The surface of InvB that this antibody Fv covered had two chemical characters. One part was largely nonpolar, formed where the end of a helix, the following loop and a strand came together. The other was rich in charge, with glutamates along a second helix and basic residues nearby. InvB belongs to the type III secretion apparatus, and the sequence used may represent only one domain of it.

Target sequence: MHYNIAERLRKTLSNMGYPVESSQFDAHSTIEISFTNIPSLYFSVIDDRLWLWSALDWMDSSTFTSWGAELWEELQAALCWVVTGQPVLGQGSEGYELKALVDDHCFDEESRLEELLEGFYVLCVRLSDRFSQSR

Starting design: VH: QVQLQQPGAELVKPGASVKLSCKASGYTSVLYSMNWVKQRPGQGLEWIGNIFSGFGVTNYNERFKSKATLTVDTSSSTAYMQLSSLTSDDSAVYYCARRDISYGTLVYWGQGTLVTVSA VL: EIVMTQAAPSVPVTPGESVSISCRSSKSATDSDGYTYLYWFLQRPGQSPQLLIYRASNRLSGVPDRFSGSGSGTAFTLRISRVEAEDVGVYYCLQTEGAKFTFGAGTKLELK

In silico complex, binder last:
Amino acid sequence: MHYNIAERLRKTLSNMGYPVESSQFDAHSTIEISFTNIPSLYFSVIDDRLWLWSALDWMDSSTFTSWGAELWEELQAALCWVVTGQPVLGQGSEGYELKALVDDHCFDEESRLEELLEGFYVLCVRLSDRFSQSR
Amino acid sequence: QVQLQQPGAELVKPGASVKLSCKASGYTSVLYSMNWVKQRPGQGLEWIGNIFSGFGVTNYNERFKSKATLTVDTSSSTAYMQLSSLTSDDSAVYYCARRDISYGTLVYWGQGTLVTVSA
Amino acid sequence: EIVMTQAAPSVPVTPGESVSISCRSSKSATDSDGYTYLYWFLQRPGQSPQLLIYRASNRLSGVPDRFSGSGSGTAFTLRISRVEAEDVGVYYCLQTEGAKFTFGAGTKLELK
């Protein structure tokens, strides 16, 4: 189970052109995907479950108190291949995190992970554009 | 839906460089990849490389690594390929093409730019 | 490095006949994920290439059912039954590996 998920993830990222080393894909690894314009996205396996998440390091409590309703509005957008159909914004050990539990069927077709990544990326860009500079 | 626009022709001298453009429209997001393909007159297709705008990552066919340089301008949705140190072997049609996620291959193609290298 | 071989540079055909176009790869197109990353394109004179068959055997929407793809591993065939005049052009196989693409040299379909 764990081994197949990591192998599938490595293959899909490789097909998207992201250069990853085979050692990054064991079941205990967190994979970082760097972008030019948003905080990194991460894939982590925790208790045999795959999570996609981002540390929104530009966000603090003032962002939430100033823009809570607008943040709520943005988070209502549907996100494919996520168990809850939407990501969760919460506070982790290192600050605010946007995170999504990946649906088990995300790996049934190669296109599904790409659809998930595009949706998550678009949301991260929108949150950054709308809230990171106007605090 | 997705449309790729390329200039029709470029006439250049040997030893010079040329920068080809490919403008995309019909996209709803900025995360995309652009591929480039060479076709000499009466010859087959050769994949040159691609660039992923969000990642900032390029992949090149080894045969073109010293010839082609790929860049993107995300604000204008335009991809570029610069060809350096032009010779007559570089005279060809150059296509841009976009990978479709569902099919996994090059579904959307520009009309191509004819590059003619002539003294 | 992947090398794609289309042994026949051209194939003459009479309208109404059936033809097969072959493609061989130096490296298996069938990956450990169970997918076969092999594609067929048609380029008509003066036009950009167009996709016909994806993942070895699946027709793109709008492609007539007289086109069929088959094969696995390193050997692939595009079959065209009841060839029509509009089928004239150059047929390319394409293999993908990760983000990299390799075309075959092409097979020209010509009417007799």

Nothing was measured at the bench, and every structure and effect described here came from a predictive model. Binder residues carry the prefix HC (heavy chain) or LC (light chain), and residues without a prefix belong to the target. Numbering runs sequentially along each chain and follows no antibody scheme.

At the outset, CDR-H2 covered the nonpolar patch around Met16 and Phe35, while CDR-H1 lay against Glu118 and Tyr121. Salt bridges joined HC Arg99 to Glu114 and LC Asp31 to Lys11. Each variant was made from the best design so far and compared with it.

The variant HC p.Leu31Glu/LC p.Asp31Tyr ranked worse and was set aside. HC Leu31 had rested against Glu118 and Tyr121, so a glutamate there would bring like charges together. The tyrosine, meanwhile, removed the charge that had paired with Lys11. The model could not place the variant reliably, and either replacement might have been responsible.

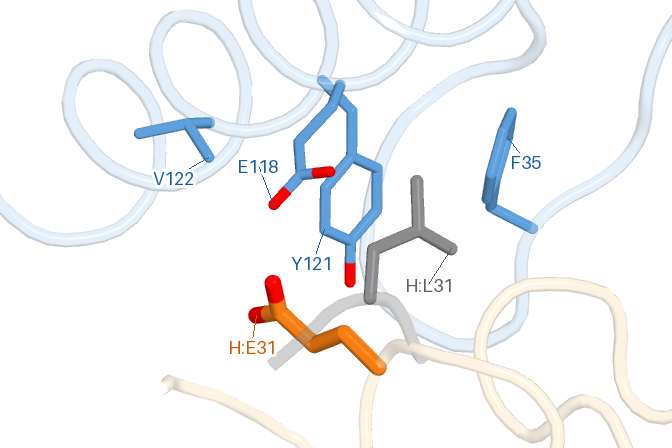
HC p.Leu31Glu overlaid on the earlier pose near Phe35, Glu118, Tyr121 and Val122, with the old side chain gray, the new one orange and target residues blue. Here and below, any dashes link polar atoms that lie close in one sampled model; the text follows the consensus of the predictions, so the two can differ.

With LC p.Gly98His, predicted affinity fell sharply. The glycine, in CDR-L3, had only grazed Ser14 and Asn15, and the histidine variant had no dependable pose. The loop may have lacked room for a ring, or needed a backbone shape that glycine adopts most easily. Slight contact evidently did not make a position free to change.

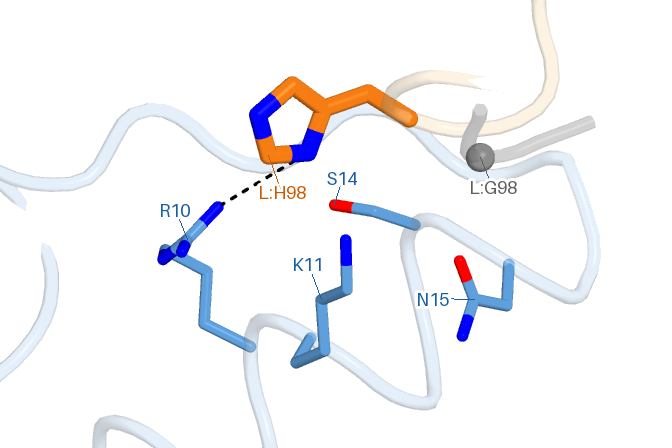
LC p.Gly98His beside Arg10, Lys11, Ser14 and Asn15.

HC p.Ser29Phe/p.Gly54Tyr was less likely to bind, by the model. HC Ser29 had sat at the edge of Glu118, and HC Gly54 had brushed Phe35, Thr36 and Tyr121. Two rigid aromatic rings in place of such small residues may have crowded the interface, although the placement was too uncertain to reveal a clash at either site.

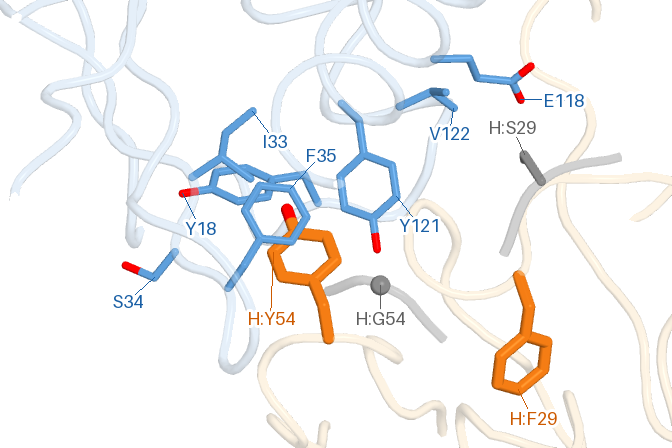
HC p.Ser29Phe/p.Gly54Tyr with target residues including Ile33, Phe35, Glu118 and Tyr121.

The single replacement HC p.Phe55Ile ranked lower. The phenylalanine had nestled among Met16, Tyr18, Ile33 and Phe35, in the heart of the nonpolar patch, whereas the isoleucine variant found no convincing position. Because isoleucine is also hydrophobic, the loss suggested that the reach and flat shape of the ring mattered.

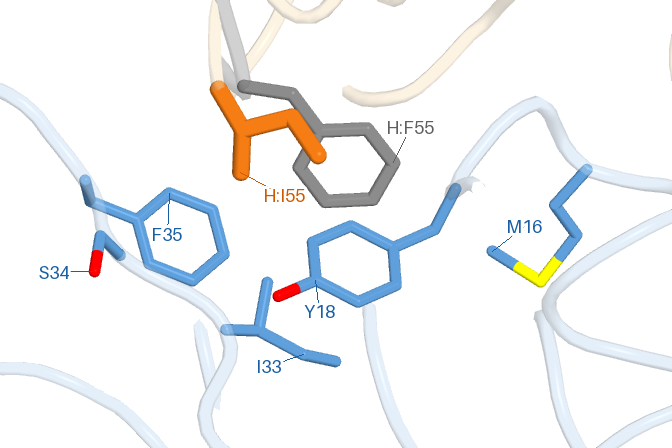
HC p.Phe55Ile among Met16, Tyr18, Ile33, Ser34 and Phe35.

HC p.Phe52Tyr/p.Gly54Gln left predicted affinity about level and was not adopted. HC Tyr52 kept the phenylalanine's contact with Met16 but lost that with Gly17. HC Gln54 reached farther than glycine, lying against Phe35 and Tyr121 and forming a hydrogen bond with the latter. That position could therefore hold a flexible polar side chain, at least in this pairing. A gain and a loss may have cancelled, or both may have been unimportant.

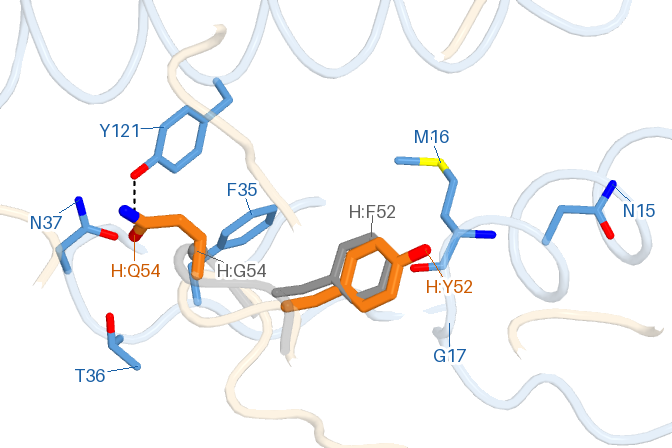
HC p.Phe52Tyr/p.Gly54Gln near Met16, Gly17, Phe35, Thr36 and Tyr121.

The CDR-L1 pair LC p.Asp31Asn/p.Tyr37Leu was expected to hurt. Asparagine kept the shape of LC Asp31 but lacked the charge for its salt bridge to Lys11. Leucine had neither the ring with which LC Tyr37 had leaned on Lys11 nor the hydroxyl for its hydrogen bond to Glu110. The resulting complex was poorly defined, plausibly because the loop had given up its polar anchors.

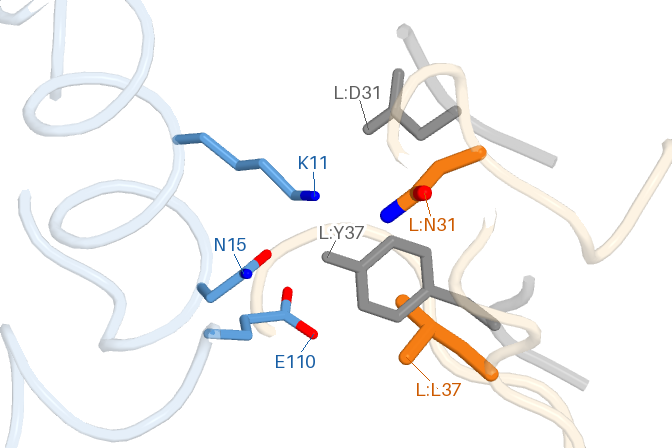
LC p.Asp31Asn/p.Tyr37Leu facing Lys11, Asn15 and Glu110.

Predicted affinity also fell with HC p.Phe52Tyr/p.Arg99Lys, and the binding geometry became uncertain. HC Phe52 had covered Met16 and Gly17, and HC Arg99 had paired with Glu114. Lysine retains the charge but lacks the broad guanidinium group that can engage both oxygens of a carboxylate. Since the tyrosine had been tolerated in another pairing, the lysine was the likelier cause, though it was not tested alone.

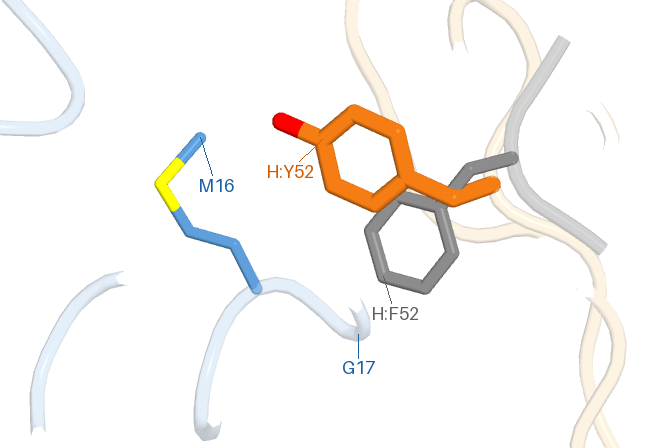
HC p.Phe52Tyr next to Met16 and Gly17.

HC p.Ser102Thr/LC p.Tyr35Glu ranked worse. The serine had made only glancing contact with Ser111, and the tyrosine had skirted Arg8, Asp108, Glu109 and Glu110. A glutamate facing that mostly acidic loop would probably be repelled. With no trustworthy pose to inspect, a cost from threonine's extra methyl group could not be excluded.

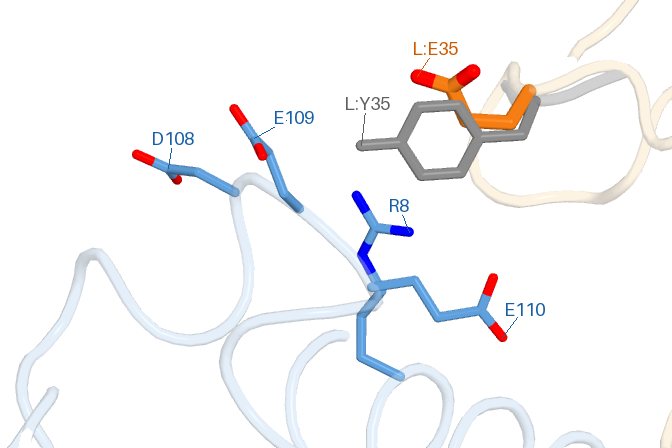
LC p.Tyr35Glu overlaid on the earlier pose near Arg8, Asp108, Glu109 and Glu110.

The model rated HC p.Phe55Ile/p.Gly56Thr less likely to bind and could not settle its orientation. The ring that had met Met16, Tyr18, Ile33 and Phe35 was again missing, a change that had been unfavorable by itself. HC Gly56 had made no lasting contact with the target, and threonine there did not make up the loss.

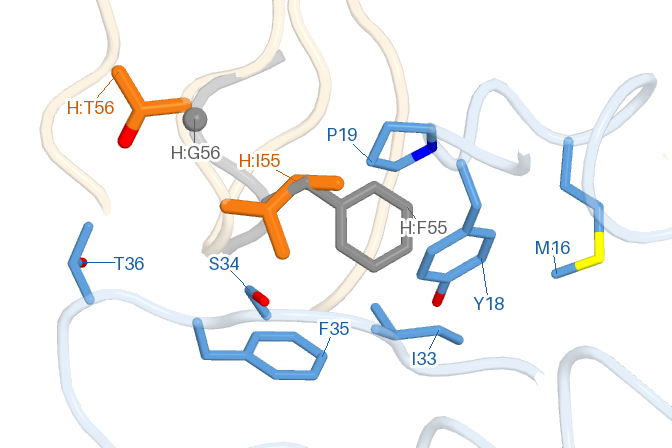
HC p.Phe55Ile/p.Gly56Thr with Met16, Tyr18, Pro19, Ile33 and Phe35.

For HC p.Ile101Asn/LC p.Tyr37Asn, the ranking went down. HC Ile101, in CDR-H3, had pressed against Ser111 and Glu114, while LC Tyr37 had spanned Lys11 and Glu110. Asparagine offers little nonpolar surface and is much shorter than tyrosine, so it may have served poorly at either site. The modelled complex was too doubtful to distinguish the two effects.

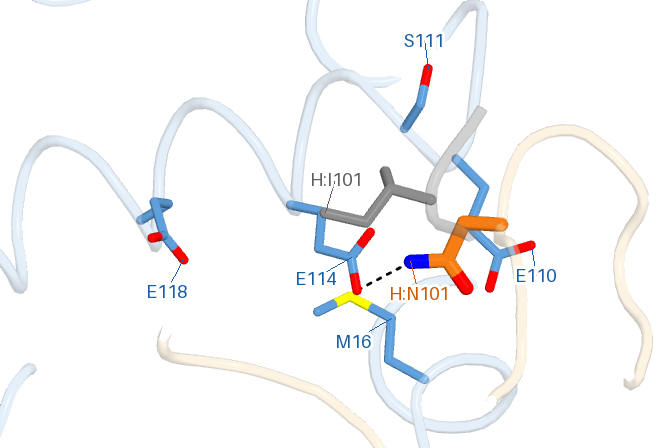
HC p.Ile101Asn near Met16, Glu110, Ser111, Glu114 and Glu118.

HC p.Asn59Lys/p.Ile101Leu ranked far lower, without a reliable pose. HC Asn59 had lain just within reach of Gly17, where a long, charged lysine may have fitted badly. Leucine preserved the greasy character of HC Ile101 but moved its branch point, which could have altered the fit against Ser111 and Glu114. The earlier contacts did not explain so large a drop.

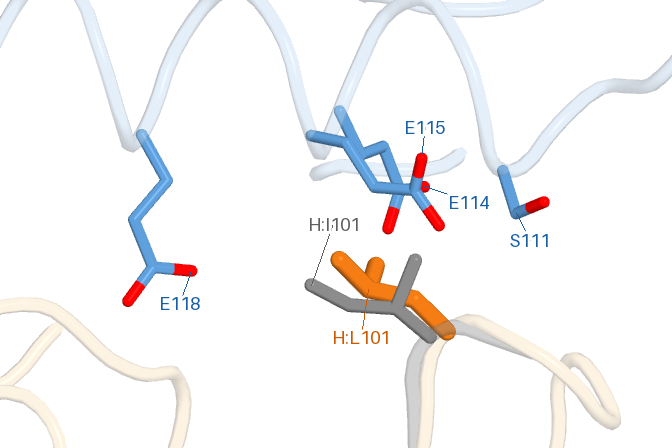
HC p.Ile101Leu overlaid on the earlier pose beside Ser111, Glu114, Glu115 and Glu118.

LC p.Asp33Ser/p.Gly98Arg was expected to hurt considerably, and no clear binding arrangement emerged. Serine removed a negative charge from the fringe of Arg8 and Lys11. Arginine put a large side chain where LC Gly98 had approached Ser14 and Asn15. The result echoed that of histidine and was consistent with a need for glycine there, although the serine may have contributed.

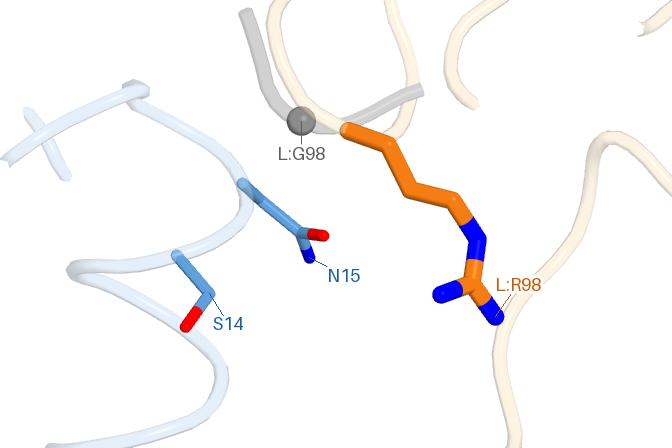
LC p.Gly98Arg beside Ser14 and Asn15.

Predicted affinity declined with LC p.Ala99Gly. The alanine had lightly met Ser14, Asn15 and Gly17, and without its methyl group the model lost confidence in the pose. Such faint contacts explained little. One possibility was that a second consecutive glycine made CDR-L3 too flexible.

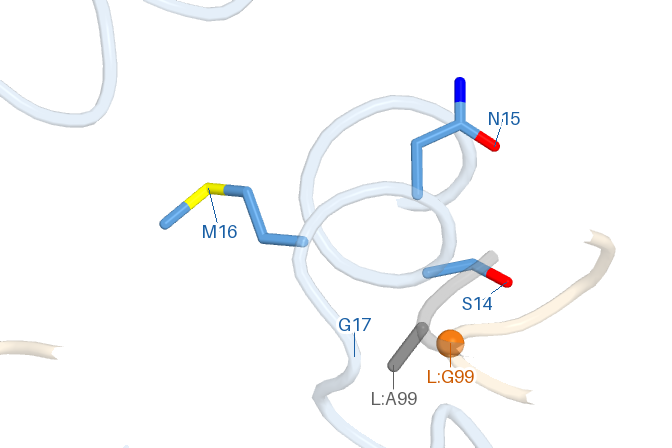
LC p.Ala99Gly near Ser14, Asn15, Met16 and Gly17.

HC p.Val30Asp/LC p.Tyr35Phe ranked far higher and became the best design so far. HC Asp30 stayed against Tyr121, as the valine had, but offered a carboxylate able to accept a hydrogen bond. LC Phe35 settled against Glu110, whereas the tyrosine had merely skimmed that loop. Losing the hydroxyl may have let the ring sit closer.

Other contacts shifted too. HC Leu31 gained Phe35, the backbone of HC Ser53 formed a hydrogen bond with Thr36, and HC Ile101 exchanged Ser111 for Glu118. This suggested a broader reseating of the binder, for which neither replacement could be credited alone. Both were carried forward.

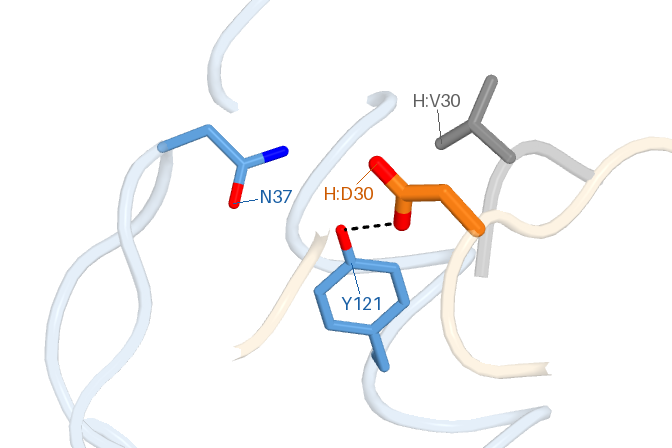
HC p.Val30Asp with Asn37 and Tyr121.

On that background, HC p.Phe52Leu raised predicted affinity and was kept in the new best design so far. Leucine retained the contact with Gly17 and gave up the one with Met16. Elsewhere, HC Asn59 gained a hydrogen bond to the backbone of Gly17, and HC Tyr27 gained one to Glu118. The smaller side chain may have allowed a closer approach to the target, something the similarly bulky tyrosine would not have offered.

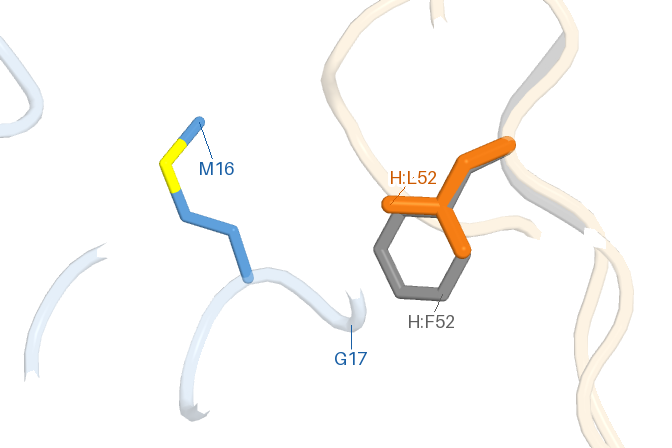
HC p.Phe52Leu next to Met16 and Gly17.

HC p.Asn59Ser/LC p.Arg55Tyr was much less likely to bind, by the model, and was discarded. Serine was probably too short to preserve the hydrogen bond from HC Asn59 to the Gly17 backbone. Tyrosine could not reproduce the salt bridge that LC Arg55, in CDR-L2, by then made with Glu110. The pose became unreliable, and the two losses could not be weighed separately.

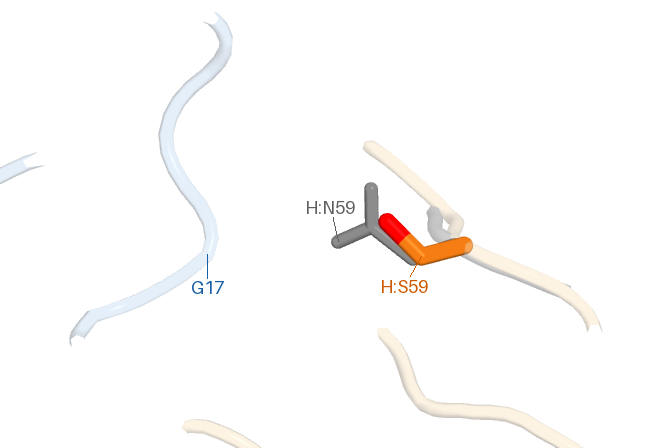
HC p.Asn59Ser overlaid on the earlier pose near Gly17.

LC p.Asn58Lys ranked about the same and was not retained. Neither the asparagine nor the lysine maintained contact with the target. The added positive charge was presumably too remote to benefit from the acidic surface.

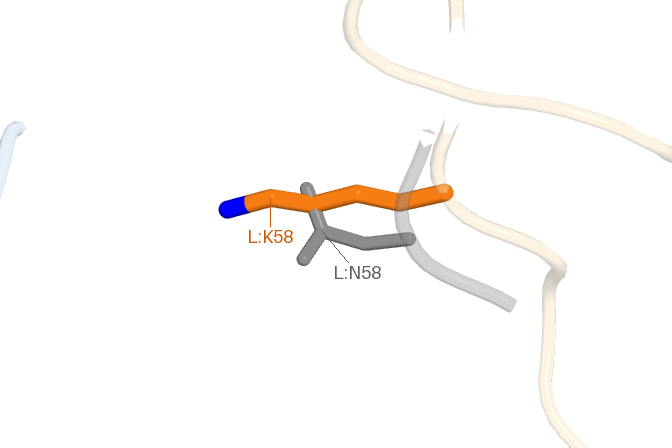
LC p.Asn58Lys, with no target residue close enough to be drawn.

The best design overall carried HC p.Val30Asp/p.Phe52Leu and LC p.Tyr35Phe. It ranked far above the starting design, although its interface was predicted with only moderate confidence.

Final design: VH: QVQLQQPGAELVKPGASVKLSCKASGYTSDLYSMNWVKQRPGQGLEWIGNILSGFGVTNYNERFKSKATLTVDTSSSTAYMQLSSLTSDDSAVYYCARRDISYGTLVYWGQGTLVTVSA VL: EIVMTQAAPSVPVTPGESVSISCRSSKSATDSDGFTYLYWFLQRPGQSPQLLIYRASNRLSGVPDRFSGSGSGTAFTLRISRVEAEDVGVYYCLQTEGAKFTFGAGTKLELK

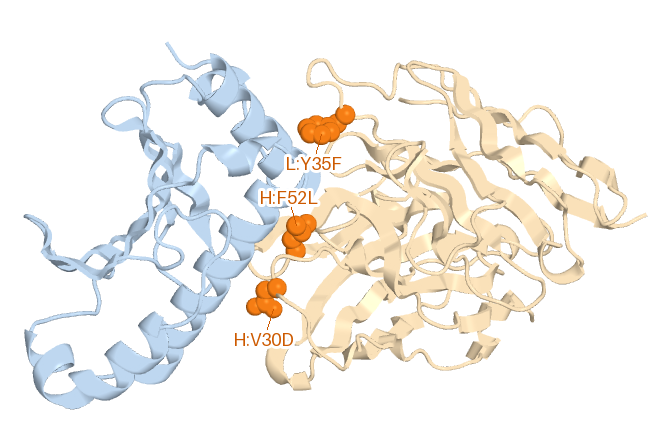
The whole final complex, with the target pale blue, the binder pale orange and side chains that differ from the start shown as orange spheres.

On the nonpolar part of this target, the predictions favored an aromatic ring at HC 55 among Met16, Tyr18, Ile33 and Phe35, with the smaller leucine at HC 52 over Gly17. HC Leu31 and HC Val57 extended the cover to Tyr121 and Pro19. Hydrogen bonds bordered this patch in the final model, linking HC Asp30 to Tyr121, HC Tyr27 and HC Ser29 to Glu118, HC Asn59 to Gly17, and the backbone of HC Ser53 and HC Gly54 to Thr36.

On the charged part, the favored design set LC Asp31 against Lys11, HC Arg99 against Glu114 and LC Arg55 against Glu110. HC Ile101 lay along the glutamate-rich helix and LC Phe35 against the acidic loop. LC Tyr37 also rested on Glu110 and now formed its hydrogen bond with Asn15. Support for these choices came from paired replacements and was less specific to any one position.

The clearest things to avoid, according to single replacements, were bulk at LC Gly98, loss of the methyl group at LC Ala99, and isoleucine in place of HC Phe55. More tentatively, the predictions argued against breaking the salt bridges, replacing HC Asn59, adding rings at HC 29 and HC 54 together, or placing glutamate opposite the target's own acidic residues.